# Designing a Minibinder for a DUF2007 Domain-Containing Protein

The target was a DUF2007 domain-containing protein from unclassified Elusimicrobiota.

Target sequence: MVKGVCMTDSGPIVVYETPDPTEAECVRQALESEDIFCRLLHTNANKMIALGMSLGIQIVVPSEQAARAGQIIKEFINSR

Starting binder: GPSEAELKREAMKYKKPILALLAKVKKKGSISKKELAELKRLVAGFAPGYPLARMQALVIEKFAQKGNRKGLLERVDTFRNFVKNA

Predicted complex (target, then binder):
Amino acid sequence: MVKGVCMTDSGPIVVYETPDPTEAECVRQALESEDIFCRLLHTNANKMIALGMSLGIQIVVPSEQAARAGQIIKEFINSR
Amino acid sequence: GPSEAELKREAMKYKKPILALLAKVKKKGSISKKELAELKRLVAGFAPGYPLARMQALVIEKFAQKGNRKGLLERVDTFRNFVKNA
């Protein structure tokens, strides 16, 4: 189970966001199948309150894979 | 169009056949082209009630195409749990 954050400010790029954990896992699995390293980042309650944000799950990838990841996600979402 | 309840009721017709197919794939450790086609057909009937099922079938296809047996079986288990909880 990969739940940790292994990104730095100079590296990982958010390529997708969803409040649905099943959707997030499906997108992560689609990226993993194409050998894209990705992590799910869960927004905590204190951050949500402080920023006025809705609860969400961010999918982050290395910057050098972000363009390819975006294309894979676009195709995957359009196929639903 | 049909209501959400109608779509989920229709989807239930496909629940057991999907689970049976996924169990067979799990035991064999692989999925054939014929089985992938059958899975996609069953999921087409199931997905209007449970739209994320289509995404999960696509993930299984991707792992099968890559020849990643361990990943395939893990994704099969994930999809089995999704369908069981529908």

Every complex described here was modelled, and every binding outcome was a prediction rather than a measurement.

## Helix 3 and its neighbours

Step 1 introduced M55H, K62F and K66F into the binder, and the predicted outcome for engagement of the target was a loss. M55, on helix 3, had rested against target E23, C26, F76, I77 and R80, while both lysines had formed salt bridges with target E34. The variant could not be placed reliably on the target. A polar ring in a largely nonpolar patch, or the removal of both positive charges, could have been responsible. The starting design remained the current lead.

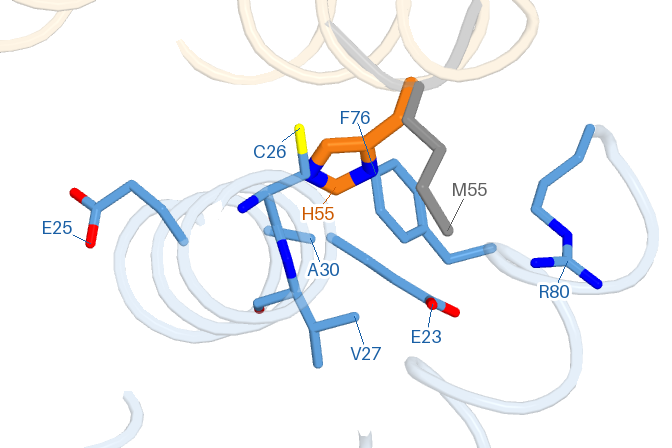
M55H laid onto the earlier pose near target C26, F76 and R80, with the old side chain gray, the new one orange and target residues blue. Here and below, any dashes link polar atoms that lie close in one sampled model; the description keeps to bonds found in a majority of the models.

Step 2 made the single substitution V59I, which in terms of predicted binding was a setback from the current lead. V59 had touched target Q29, A30 and F76. Isoleucine adds only one carbon, yet the model gave no dependable pose, and the contacts did not explain why.

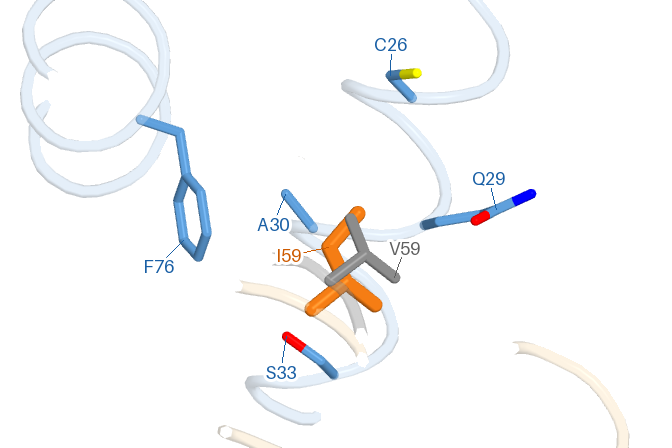
V59I beside target Q29, A30 and F76.

Step 3 combined R54K, F63Y and R75K, and the binder was predicted to bind less readily. R54 had leaned on target R80, and F63 on target S33. R75, on helix 4, had touched target Q29 and paired with E32, although it lay near the like-charged R28. All three substitutions were conservative, but the complex became uncertain and none could be singled out.

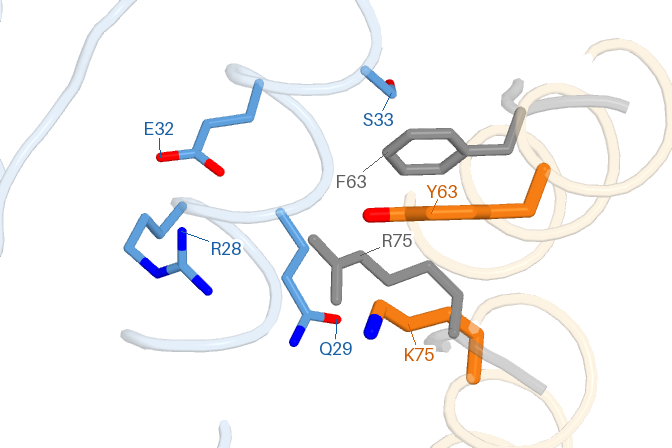
R75K and F63Y near target R28, Q29, E32 and S33.

For R54Y and K62Y in step 4, the computed outcome against the current lead was a loss. No trustworthy pose emerged to show what replaced the contacts of R54 with target R80 and of K62 with target S33 and E34. Tyrosine cannot form lysine's salt bridge, which offered one possible explanation.

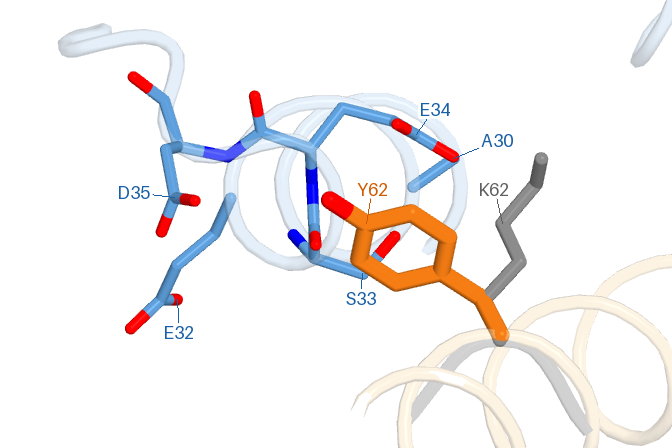
K62Y laid onto the earlier pose near target S33, E34 and D35.

## The nonpolar face of helix 3

Step 5 brought in M55R, L58Q and V59T, and the modelled result for target engagement was a loss. All three original side chains had touched target F76, and the variant found no well-defined position. Charged and polar groups are costly to remove from water, so they probably suited this aromatic surface poorly.

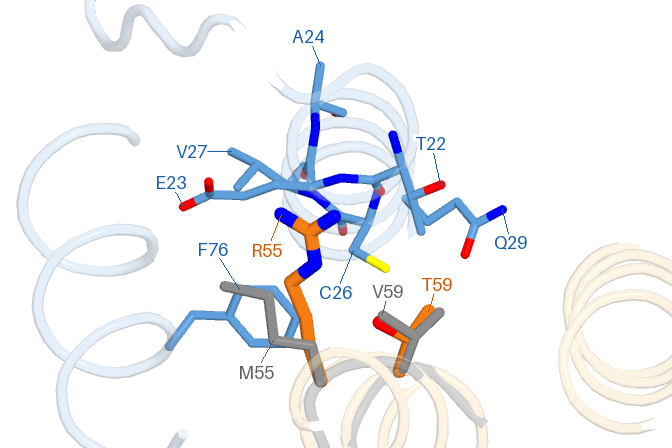
M55R and V59T laid onto the earlier pose near target C26, Q29 and F76.

In step 6, L52Y, Q56L and V59M set predicted binding back from the current lead. L52 had lain against target T22 and E23, Q56 against C26, and V59 against Q29, A30 and F76. The new arrangement was unresolved. Tyrosine and methionine may have demanded more room than was available, but their effects could not be separated from that of Q56L.

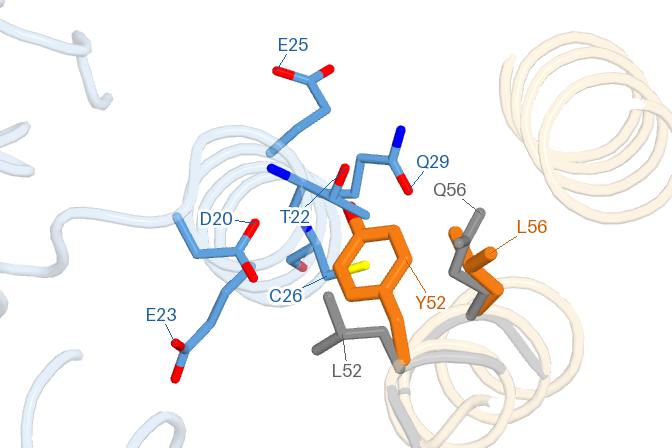
L52Y and Q56L laid onto the earlier pose near target T22, E23 and C26.

With M55F and L58M in step 7, the binder was expected to bind less readily. Both positions had covered target F76, and both stayed nonpolar, yet no reliable complex formed in the model. This suggested that shape mattered as well as hydrophobicity, since a rigid ring cannot bend among its neighbours as methionine does.

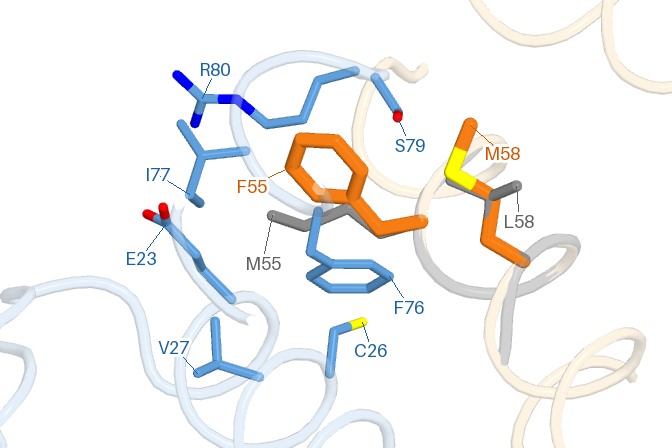
M55F and L58M laid onto the earlier pose near target C26, F76 and I77.

Step 8 tested A47S, L52M and L58K, and the predicted outcome relative to the current lead was a loss. A47, on helix 2, had made no consistent target contact, whereas L52 had met target T22 and E23, and L58 had met F76. With the pose again in doubt, the cause was unclear. None of the substitutions so far was carried forward.

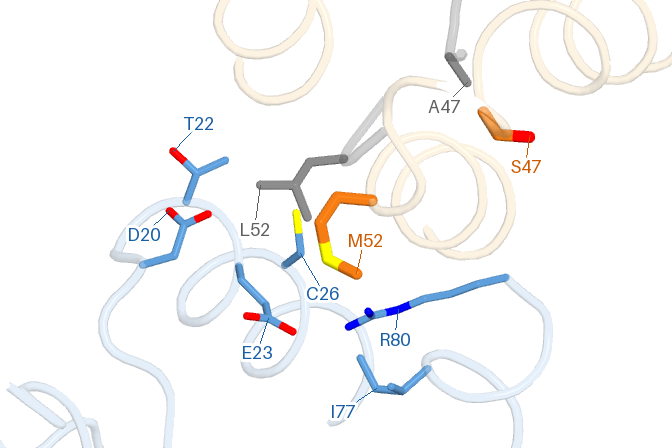
L52M and A47S, with target T22, E23 and C26 among the residues drawn.

## The surface around target Q29, S33 and S79

Step 9 made the single substitution F63H, and the predicted outcome for engagement of the target was an improvement. F63 had rested on target S33, whereas H63 formed a hydrogen bond to target Q29. Binder R75 also exchanged its packing against Q29 for a hydrogen bond. Histidine keeps a flat ring while adding polar nitrogens, which plausibly suited a surface of glutamine and serine. This variant became the current lead.

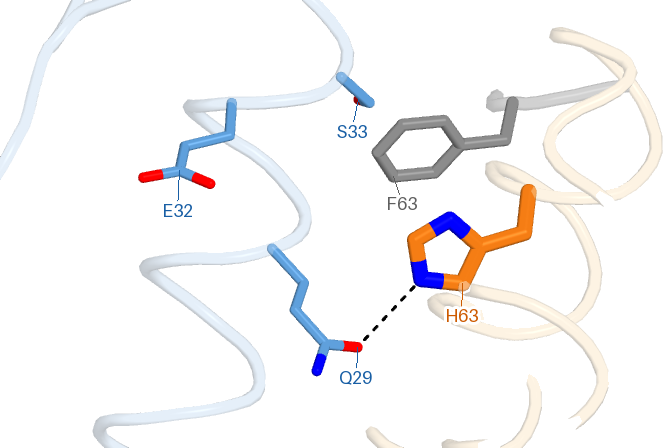
F63H near target Q29, E32 and S33.

Step 10 combined Q56F, V59I and R75T, which in terms of predicted binding were a large improvement over the current lead. Q56 had by then been touching target T22 and C26, while F56 touched only C26. I59 kept valine's contacts with target C26, Q29 and F76 and added A30. T75 preserved the hydrogen bond to target Q29 with a much shorter, uncharged side chain.

Elsewhere, L52 reached target C26, K66 paired with target D35, and H63 traded its hydrogen bond for contact with target S33. M55 lost touch with target E23, and K62 with target A30. Better nonpolar coverage around C26 and A30 may have driven the gain, but no substitution could claim it alone. V59I had fared worse by itself in step 2, so its effect may have depended on its neighbours. All three were carried forward.

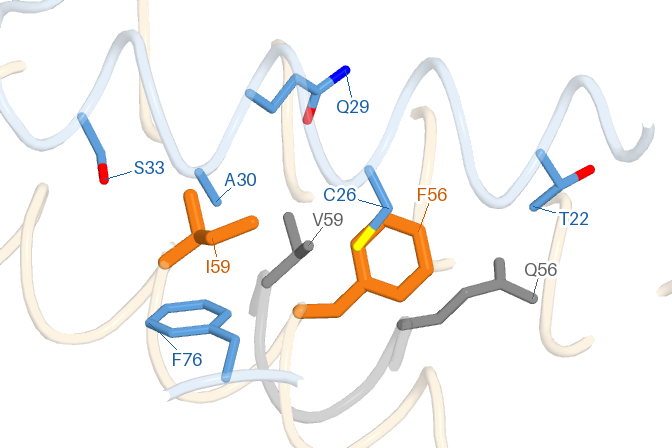
V59I and Q56F near target C26, Q29, A30 and F76.

Step 11 introduced R54M and R80M into the binder, which was then predicted to bind more readily. R54 had only grazed target S79 and R80, while M54 settled against both. Methionine offers a flexible nonpolar chain and removes a positive charge from beside the target's arginine. Binder position 80, on helix 4, made no lasting target contact before or after, although an indirect contribution could not be excluded. Both substitutions joined the current lead.

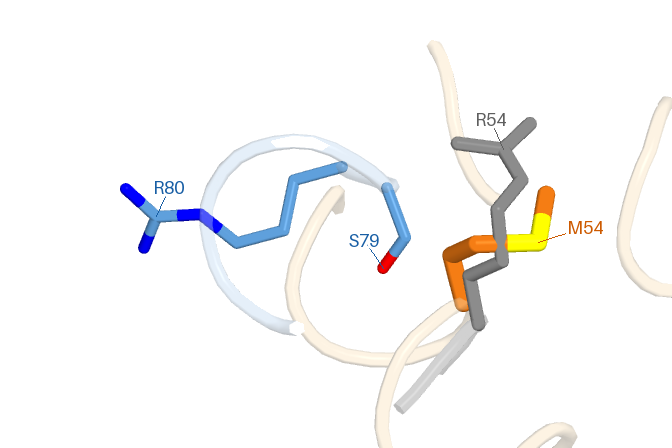
R54M beside target S79 and R80.

For L58K, I59V and H63T in step 12, the computed outcome against the current lead was a loss. K58 kept leucine's contact with target F76 and added packing and a hydrogen bond at S79, and K66 gained a salt bridge with target E34. However, V59 gave up target C26 and Q29, and T63 scarcely reached target S33. M54 also lost target S79, and K62 lost target S33. The thinner packing appeared to outweigh the new polar contacts, and the substitutions were dropped.

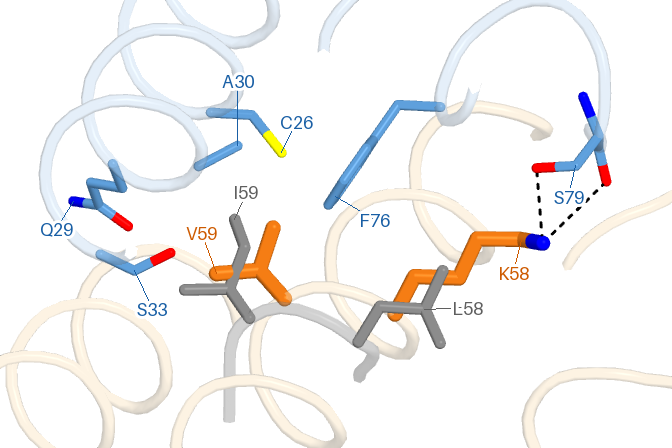
I59V and L58K near target C26, A30, F76 and S79.

## The two ends of helix 3

Step 13 paired L52I with F56V, and the modelled result for target engagement was a large loss. L52 had covered target T22, E23 and C26, and F56 had also covered C26. The variant had no convincing pose. Both new residues branch close to the backbone and favor helices less, and valine is much smaller than phenylalanine, so either the helix or its packing may have suffered.

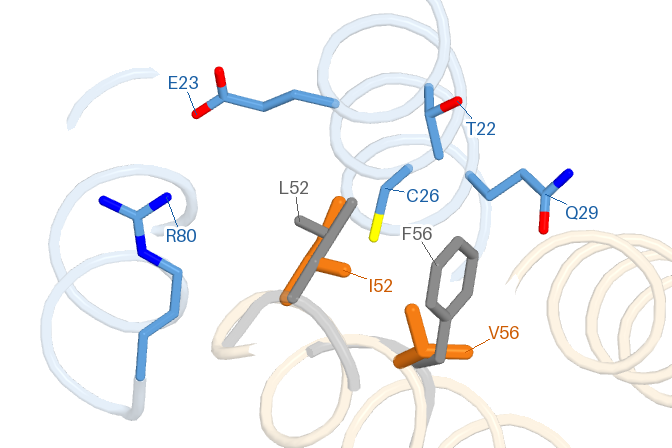
L52I and F56V laid onto the earlier pose near target T22, E23 and C26.

In step 14, K62G put predicted binding far behind the current lead. K62 had lain along target S33 and E34 and formed a salt bridge with E34, while glycine held no steady contact. M54 also lost target S79, I59 lost target C26, and K66 lost its pairing with target D35. Together with the earlier aromatic replacements, this single substitution suggested that lysine's reach and charge mattered here. Glycine may also have loosened the helix.

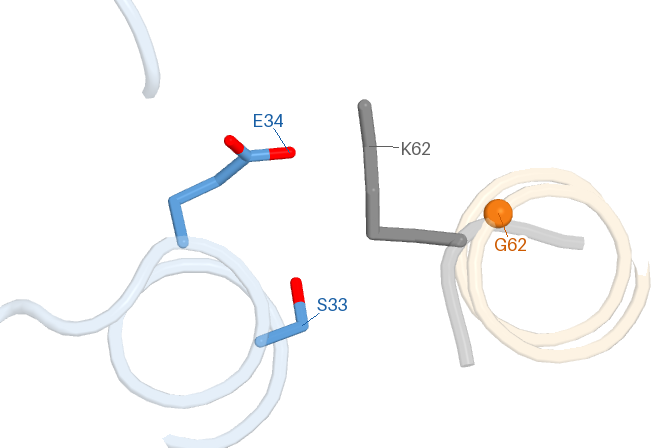
K62G beside target S33 and E34.

With L52F in step 15, the binder was expected to bind much less readily. The ring kept target E23 and C26 and reached I77 and R80, but abandoned T22. M54 lost target S79, and I59 lost target C26. The new contacts seemed to come at the expense of the fit along the rest of the helix.

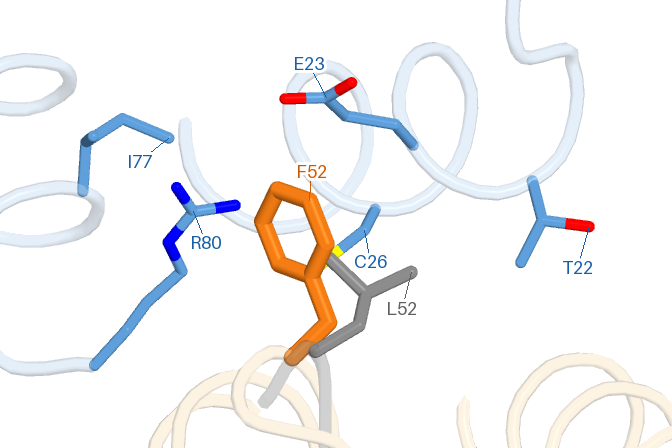
L52F among target T22, E23, C26, I77 and R80.

Step 16 combined L52W with E74K, and the predicted outcome relative to the current lead was a large loss. Like phenylalanine, W52 left target T22 for I77 and R80, and M54 again lost target S79. On helix 4, E74 had touched target Q29 and paired with R28 while lying near the acidic E25 and E32. K74 instead paired with target E32 and lay near R28, exchanging one charge conflict for another. The resemblance to L52F pointed toward tryptophan, although E74K was never tested alone.

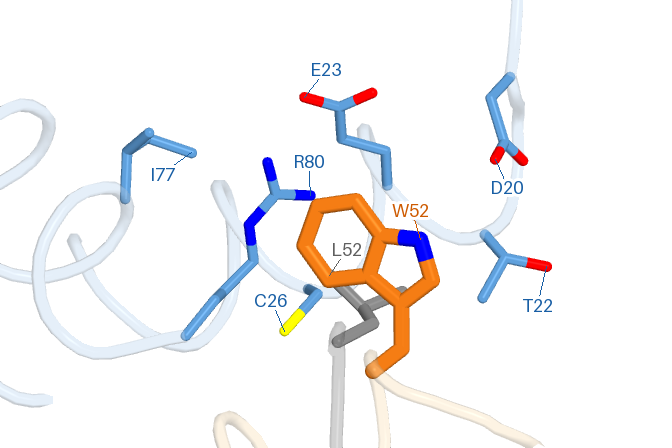
L52W near target T22, E23, C26, I77 and R80.

## The complete interface

The best design was the lead from step 11, carrying R54M, Q56F, V59I, F63H, R75T and R80M. It was predicted to bind far better than the starting design, and its interface was modelled with confidence.

Final binder: GPSEAELKREAMKYKKPILALLAKVKKKGSISKKELAELKRLVAGFAPGYPLAMMFALIIEKHAQKGNRKGLLETVDTFMNFVKNA

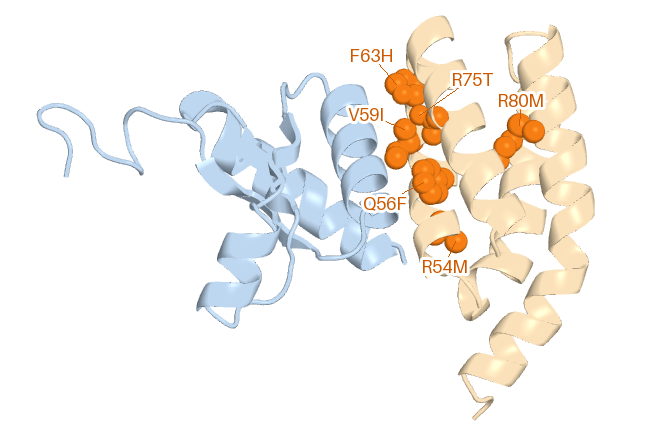
The whole final complex, with the target pale blue, the binder pale orange and side chains that differ from the start as orange spheres.

The predictions favored a nonpolar face on binder helix 3, with M55, F56, L58 and I59 together covering the target patch formed by C26, V27, A30, F76 and I77. At one end, they favored L52 against target T22, E23 and C26, with the uncharged M54 beside target S79 and R80. At the other, they favored H63 on target S33 and the positive K62 and K66 facing target E34 and D35. Helix 4 supplied small hydrogen-bonding side chains, T75 and T78, for target Q29, and F82 against target T22.

The predictions disfavored an aromatic ring at binder position 52 and the removal of lysine at 62, each supported by a single substitution. Variants with polar or charged residues at 55, 58 or 59 also fared worse, though always alongside other changes. Overall, the models favored closely fitted nonpolar side chains in the centre, with hydrogen bonds and complementary charges at the rim.